# Reshaping a minibinder for an Aliivibrio substrate-binding protein

The target is a substrate-binding domain-containing protein from Aliivibrio, possibly just one domain of it.

Target sequence: MLRIGVSETVVHTWLPHYLALIHQNLPHLEVELIVDATINLRKELLARNIDIAILLGVVDEPNVVSQAICNYDLHWVASPALQQTQKNKVLNFAQWPLITYARNTSPYYEIERYFNTHNNQATRFYSASSLSASIRLAESGIGIAILPKEVIHTSLQNNTLEIIEADWSPSPLQFSVAYIDTPVNLMTMESVKLTFEAVKQYKNVN

The site combines a loop running from R124 to S130, a helix bearing S132, A133, R136 and L137, and nearby W96, R103 and S140 to I142. A 67-residue minibinder lays its fourth strand along the loop, with a helix and a hairpin alongside.

Starting binder: MLDLRIWEKDDGFVVRVDRFDDDGRLLSREARDFSAAELRDFLRALEDEDFVVEIEQPYTPGEAWEN

A model of the two together, with the target as the first chain:
């Protein structure tokens, strides 16, 4: 049994490719999957309650191998109805709540710091730990969200969200695969190799 | 101060509204279903209030009334 923890972004992007590769290449391997926030995945890895963590950022611990695996650019998005209130597709970010990320994450802090230093009007942030809910709230015209294109393909195709023009966007979401290699576990290492192949396959199709 | 927790549920949302006094004690907790339009109007009506919004994982029945 191999225990793998992933962030929700991975679930919405390349996780299906990864599970398919595990099934194909390691057909007798039983996988237990958990989906959680990065801070919890890091704790579970260090406690050895999971074997592999795929999470935002880097796990900077002596016994942990942490490898950058993918990044996703962030885009400001809003419903066409909300954007129609702003001619030339330049939304006034001070007029609308910003649907961001969970508190205690680097995207949340980067966005909050930018708007607090560059905006004289109070900006209201809606902290979100669910990508699916963030998408639905933005589609409903409740506010402006900040999301990777990779998680909103359907919304863009159906024209329920549009990418909006902005003066600034936060840094890309950076993801790593992390595991403890003391002692060496060959199934863990083989499964980690398959994460890189899954990302490659995902990029080729998307 | 108000603390709003929002869960996605089927075609709409479940919203829990907690009201706290100045000492941080819970005065009331209410939860109900909102359509997207109702939630948008509700949030805009709270514009002048001191509130925070947390958007959560998909809803589990009974979750809104748990501590």
């Amino acid at each position: 049994m191999l225990r793998i923890g992933v962030s929700e972004t991975v679930v919405h992007t390349w996780l299906p490719h990864y599970l398919a590769l595990i099934h194909q290449n390691l057909p007798h391997l039983e996988v237990e999957l958990i989906v959680d926030a990065t801070i919890n995945l890091r704790k579970e890895l260090l406690a050895r309650n999971i074997d592999i963590a795929i999470l935002l950022g880097v796990v900077d611990e002596p016994n942990v191998v942490s490898q950058a695996i993918c990044n996703y650019d962030l885009h400001w998005v809003a419903s066409p109805a909300l954007q129609q209130t702003q001619k030339n597709k330049v939304l006034n970010f001070a007029q609308w709540p910003l649907i961001t990320y969970a508190r205690n994450t680097s995207p949340y802090y980067e966005i909050e710091r930018y708007f607090n230093t560059h905006n004289n009007q109070a900006t209201r942030f809606y902290s979100a730990s669910s990508l699916s809910a963030s998408i639905r709230l933005a589609e409903s015209g409740i506010g402006i969200a900040i999301l990777p294109k990779e998680v909103i393909h359907t919304s863009l195709q159906n024209n329920t969200l549009e990418i909006i023009e902005a003066d600034w966007s936060p840094s890309p979401l950076q993801f790593s695969v992390a595991y403890i290699d003391t002692p060496v576990n060959l199934m863990t290492m083989e499964s980690v190799k398959l994460t890189f192949e899954a990302v490659k396959q995902y990029k080729n199709v998307n | 101060m108000l603390d709003l927790r929002i869960w996605e549920k089927d075609d709409g949302f479940v919203v829990r509204v907690d009201r706290f006094d100045d000492d941080g004690r819970l005065l009331s907790r209410e939860a109900r279903d909102f359509s997207a339009a109702e939630l948008r109007d509700f949030l805009r009506a709270l514009e002048d209030e001191d509130f925070v919004v947390e958007i959560e994982q998909p809803y589990t029945p009974g979750e809104a009334w748990e501590n």

All structures and binding effects here are computed predictions, not laboratory measurements. Each variant is compared with the template, the best design so far. Swaps are always in the binder, and residues numbered above 67 are the target's.

## The hairpin and its neighbors

What does E8Q+E56R do? E8 forms a salt bridge with R136 and a hydrogen bond with S132, while E56 grazes the target.

Prediction: The calculation disfavors it. Q8 bonds to the A133 backbone instead, and R56 stays peripheral. Giving up the salt bridge for another polar group may be the cost, though either swap could be responsible.

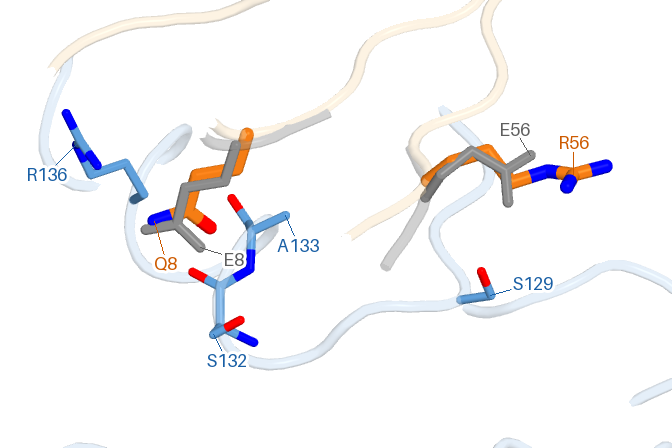
E8Q+E56R near S132, A133 and R136, with old side chains gray, new ones orange and target residues blue. Throughout, dashed lines are the polar contacts of just the one model drawn; the discussion ignores those that don't recur across predictions.

How does F13Y+L39M fare? F13 rests against R136 and L137, and L39 against I142.

Prediction: It is strongly disfavored, and no reliable pose emerges. An added hydroxyl or a more flexible chain may upset these largely nonpolar contacts.

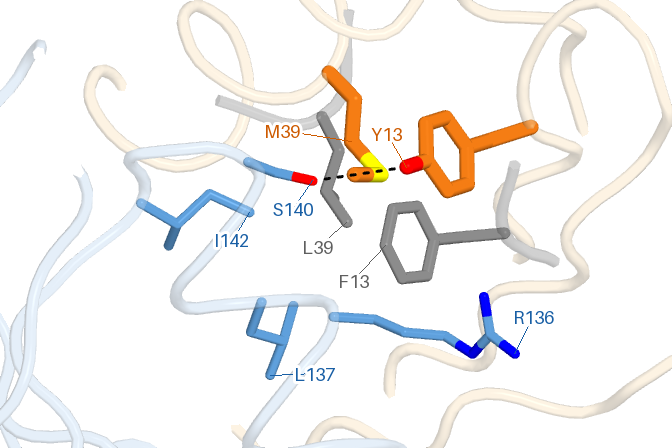
F13Y+L39M with R136, L137 and I142.

What about D10N+F51R? The D10 backbone bonds to R136, and the F51 ring lies against R124 and Y126.

Prediction: The calculation weighs heavily against it and cannot place the binder with confidence. Trading a ring for a positive charge beside R124 is the likelier problem.

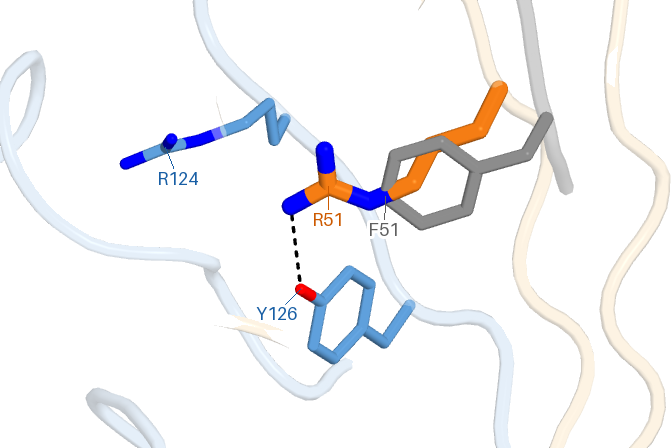
F51R beside R124 and Y126.

What follows from E8M+F51Y, which changes both the salt bridge to R136 and the ring against R124 and Y126?

Prediction: This variant is favored and becomes the template. M8 lies across S132, A133 and R136, while Y51 keeps the ring contacts and adds hydrogen bonds to R124 and Y126. The hydroxyl plausibly helps, and nonpolar contact may offset the lost salt bridge.

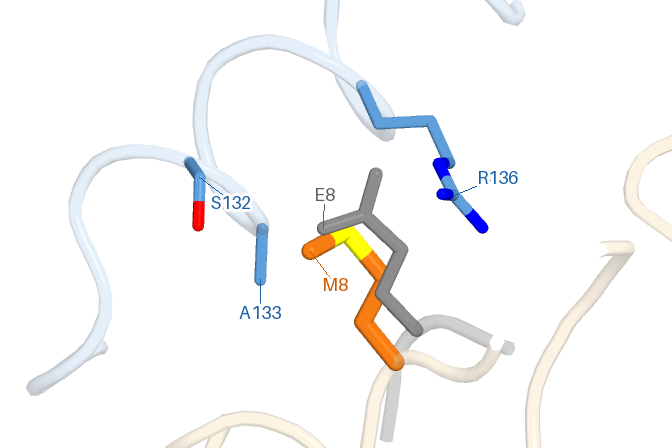
E8M near S132, A133 and R136.

Consider F13K+Y51F, replacing the ring against R136 and L137 and removing the hydroxyl near R124. What happens?

Prediction: It is sharply disfavored, with no dependable pose. The starting binder docks with F51, so suspicion falls on K13, which would put a positive charge beside R136.

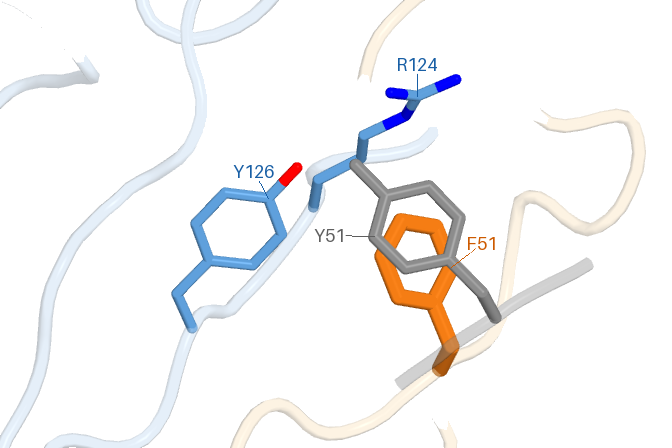
Y51F beside R124 and Y126.

## The fourth strand and the binder's helix

How does E54D+E56M compare? E54 pairs with R103 and bonds to S127, while E56 only skims S129 and S130.

Prediction: The calculation favors it, and both swaps carry forward. D54 keeps the salt bridge, the V53 backbone gains a bond to R103, and M56 remains marginal. The shorter acid may position R103 better, although shedding the charge at 56 could also contribute.

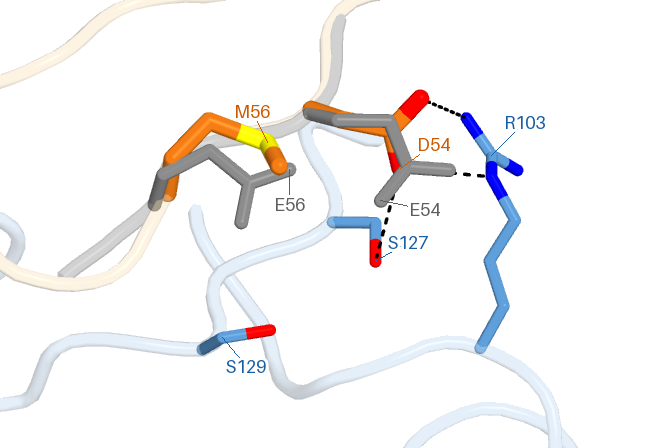
E54D+E56M with R103, S127 and S129.

What does I55V+M56E bring? I55 pairs through its backbone with S127 and S129 and touches A128 and L137; M56 brushes S130.

Prediction: The pair is disfavored. V55 preserves the strand pairing, E56 makes little contact, and R44 loses its bond to G141. The restored acid may be unwelcome, but the contacts offer no clear explanation.

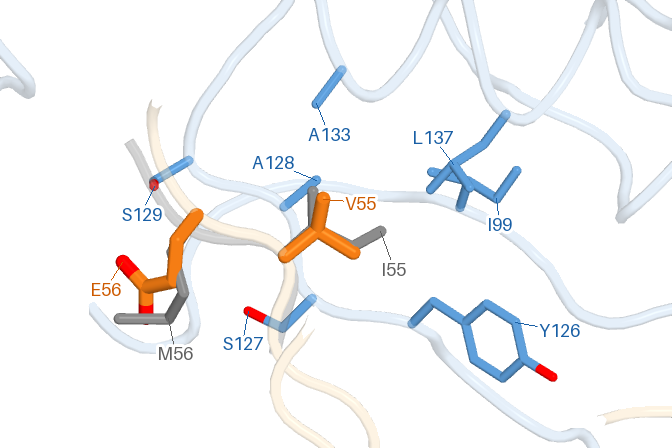
I55V+M56E with S127, A128, S129 and L137.

And R40M+Y51Q? R40 bonds to the S140 backbone and touches I142, while Y51 engages R124 and Y126.

Prediction: The calculation disfavors this variant. M40 retains only the I142 contact, and Q51 hardly reaches Y126. E47 gains a salt bridge to R124, but its backbone bond and that of E49 disappear. Losing either the ring or the S140 bond could account for the decline.

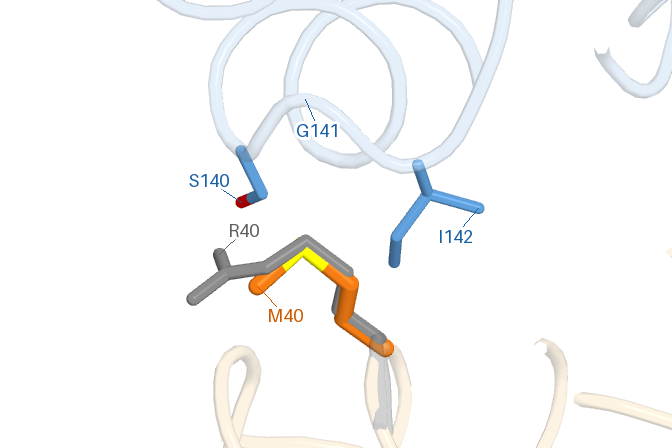
R40M near S140, G141 and I142.

Where does D10K+L43M land? The D10 backbone can bond to R136, and L43 leans on Y126.

Prediction: It is neither favored nor disfavored, so the template stays. K10 only grazes R136, and M43 still meets Y126, suggesting that a similarly sized nonpolar chain serves here.

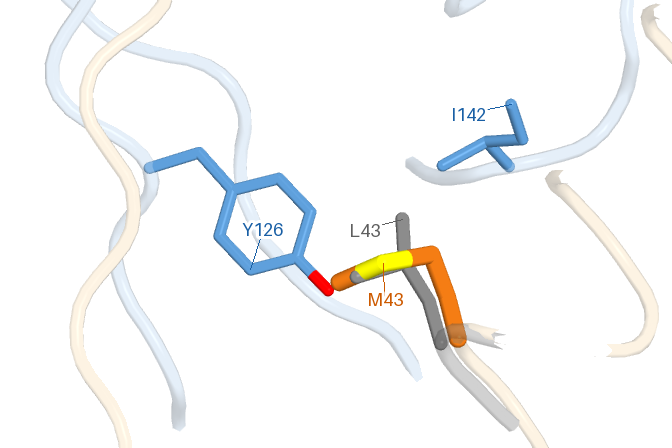
L43M near Y126 and I142.

What is the effect of E47S+V53M? The E47 backbone bonds to R124; V53 touches Y126 and bonds through its backbone to S127 and R103.

Prediction: It is heavily disfavored. Most contacts survive, though the bond from 53 to R103 goes. Valine's branched shape suits a strand and may fit better than methionine, but the contacts do not explain so large a drop.

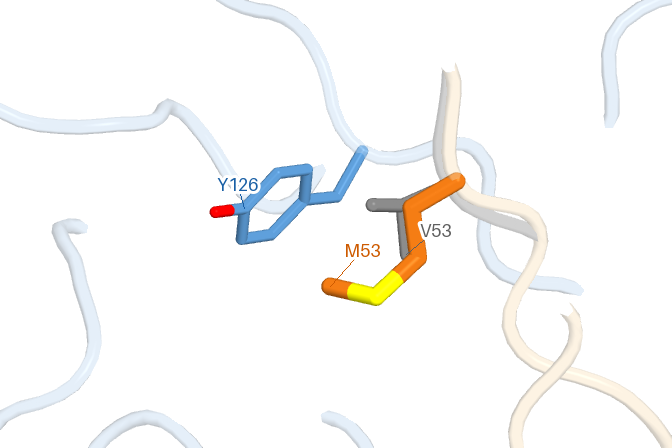
V53M beside Y126.

How about I55Y+Q57H? I55 sits against A128 and L137, and Q57 bonds to the S129 backbone.

Prediction: The calculation strongly disfavors it and finds no convincing pose. Tyrosine is probably too bulky for the space beside the paired strand, though H57 may share the blame.

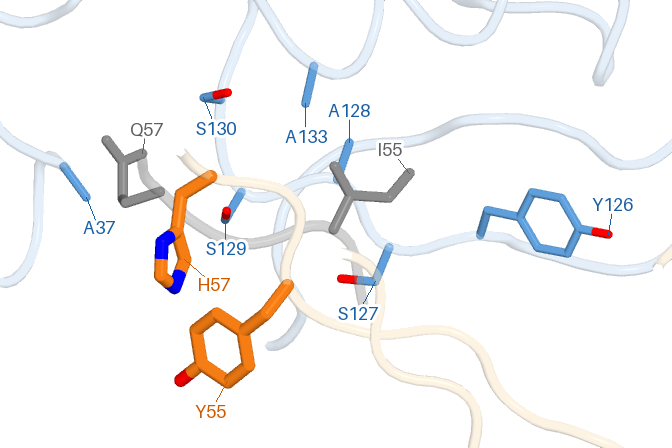
I55Y+Q57H with S127, A128, S129 and A133.

What comes of L43Y+D54T, altering a contact with Y126 and the salt bridge to R103?

Prediction: This variant is disfavored by a wide margin. Y43 reaches W96, P97 and R124 as well as Y126, but R44 loses W96 and G141, and T54 offers R103 only a hydrogen bond. Crowding or the missing charge may outweigh the added contact.

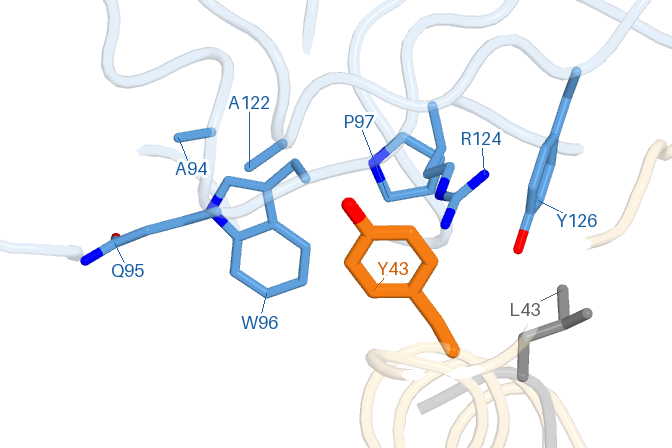
L43Y among W96, P97, R124 and Y126.

How does I55V+Q57G turn out? It trims the side chain against A128 and L137 and removes the one bonded to S129.

Prediction: Favored by the calculation, it becomes the template. V55 keeps the pairing, touches A133 too and adds a backbone bond to S129, while G57 scarcely meets the target. Since I55V is disfavored alongside M56E, its partner swap seems to matter; glycine may let the end of the strand relax.

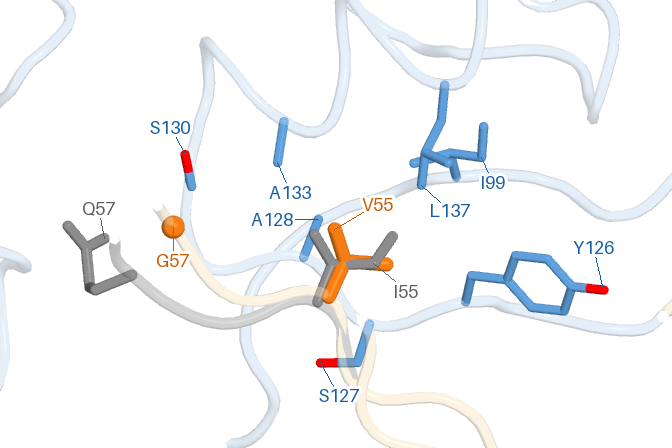
I55V+Q57G with A128, S130, A133 and L137.

## Around R124 and R136

What happens with Y51R+D54E? Y51 lies against R124 and Y126, and D54 pairs with R103.

Prediction: The calculation disfavors it. R51 brings like charge close to R124, E54 misses R103, and the backbone bonds from E47, E49 and V53 to these target arginines vanish. Repulsion and the lost salt bridge probably both count.

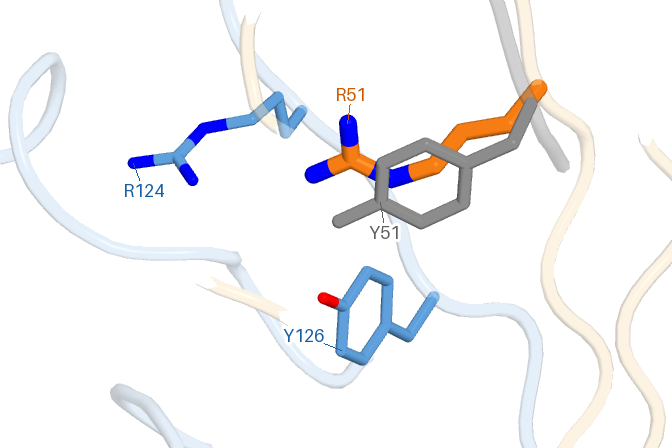
Y51R beside R124 and Y126.

And Y51R+V55I, changing that same ring and the valine against A128, A133 and L137?

Prediction: It is strongly disfavored. I55 adds contacts with I99 and Y126, but R51 again sits near R124, and E49 loses its bond there. Earlier templates accommodate I55, so R51 is the likelier cause.

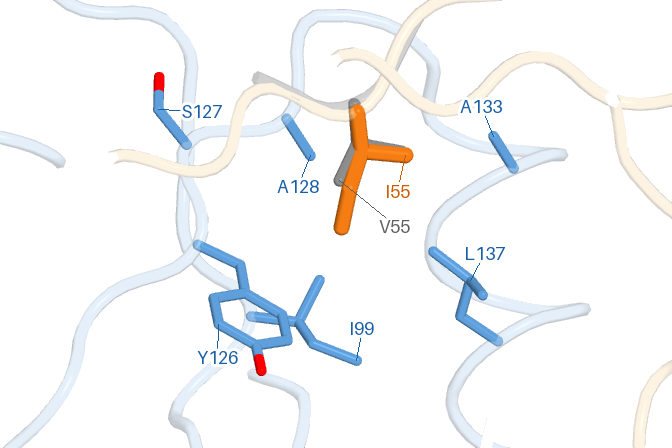
V55I with I99, Y126, A128, A133 and L137.

What does E49R+V55A do? E49 bonds to R124 through its backbone, and V55 reaches A128, A133 and L137.

Prediction: The result is about level, and the template stands. Both positions keep their backbone bonds; A55 loses A133 and L137, while R44 regains W96 and G141. Backbone pairing appears to matter more at 55 than filling the space.

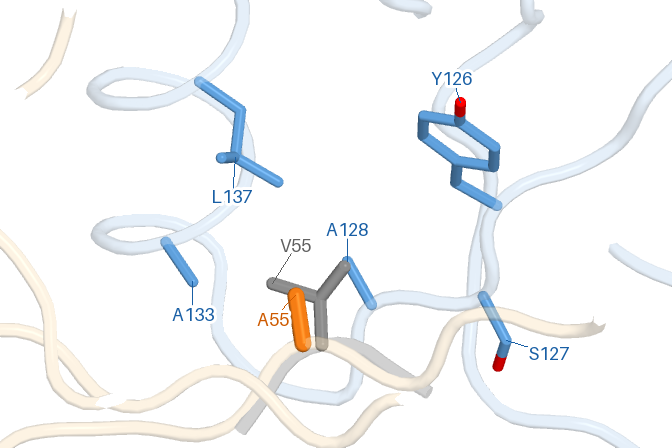
V55A with A128, A133 and L137.

How does M8E+E47R compare? M8 covers S132, A133 and R136, and the E47 backbone bonds to R124.

Prediction: The calculation shows no real preference, leaving the template in place. E8 restores the R136 salt bridge and S132 hydrogen bond, and R47 keeps the backbone bond. Charge pairing and nonpolar contact seem comparable at 8.

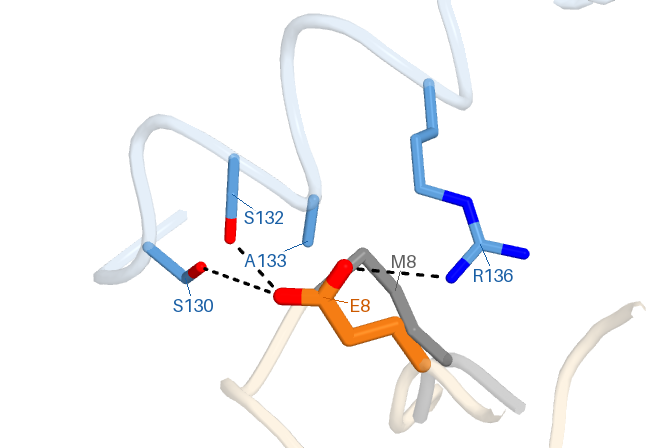
M8E near S132, A133 and R136.

What about M8E+K9D, where the same methionine changes along with a lysine whose backbone bonds to R136?

Prediction: The outcome is essentially unchanged, and neither swap is kept. E8 again pairs with R136, and D9 retains the backbone bond, which needs no particular side chain.

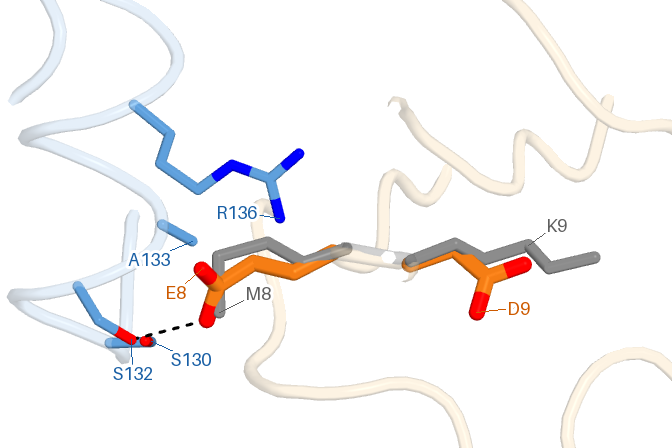
M8E+K9D with S130, S132, A133 and R136.

## What the target wants

The best design carries E8M+F51Y+E54D+I55V+E56M+Q57G. The calculation strongly favors it over the start, and its predicted interface is confident.

Final binder: MLDLRIWMKDDGFVVRVDRFDDDGRLLSREARDFSAAELRDFLRALEDEDYVVDVMGPYTPGEAWEN

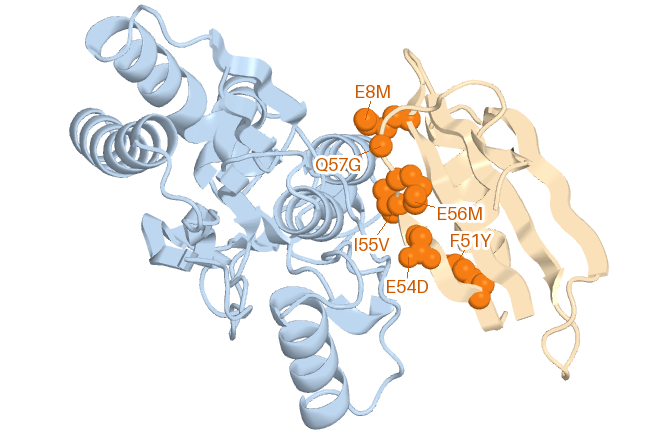
The final complex, with the target pale blue, the binder pale orange and side chains that differ from the start as orange spheres.

Because the swaps come in pairs, individual roles remain inferences. The predictions favor a binder strand paired with the target's S127 and S129, with valine at 53 and a compact nonpolar residue at 55. Around it they favor tyrosine at 51 against R124 and Y126, aspartate at 54 facing R103, and methionine followed by glycine at 56 and 57.

On the flanks, they support keeping F13 against R136 and L137, L39 and R40 by I142, and leucine or methionine at 43. Position 8 accepts methionine or glutamate, while 9, 10, 47 and 49, which bond mainly through backbone, tolerate charge reversal in the variants tried. The predictions argue against positive charge at 13 or 51, bulky rings at 43 or 55, and losing the salt bridge to R103.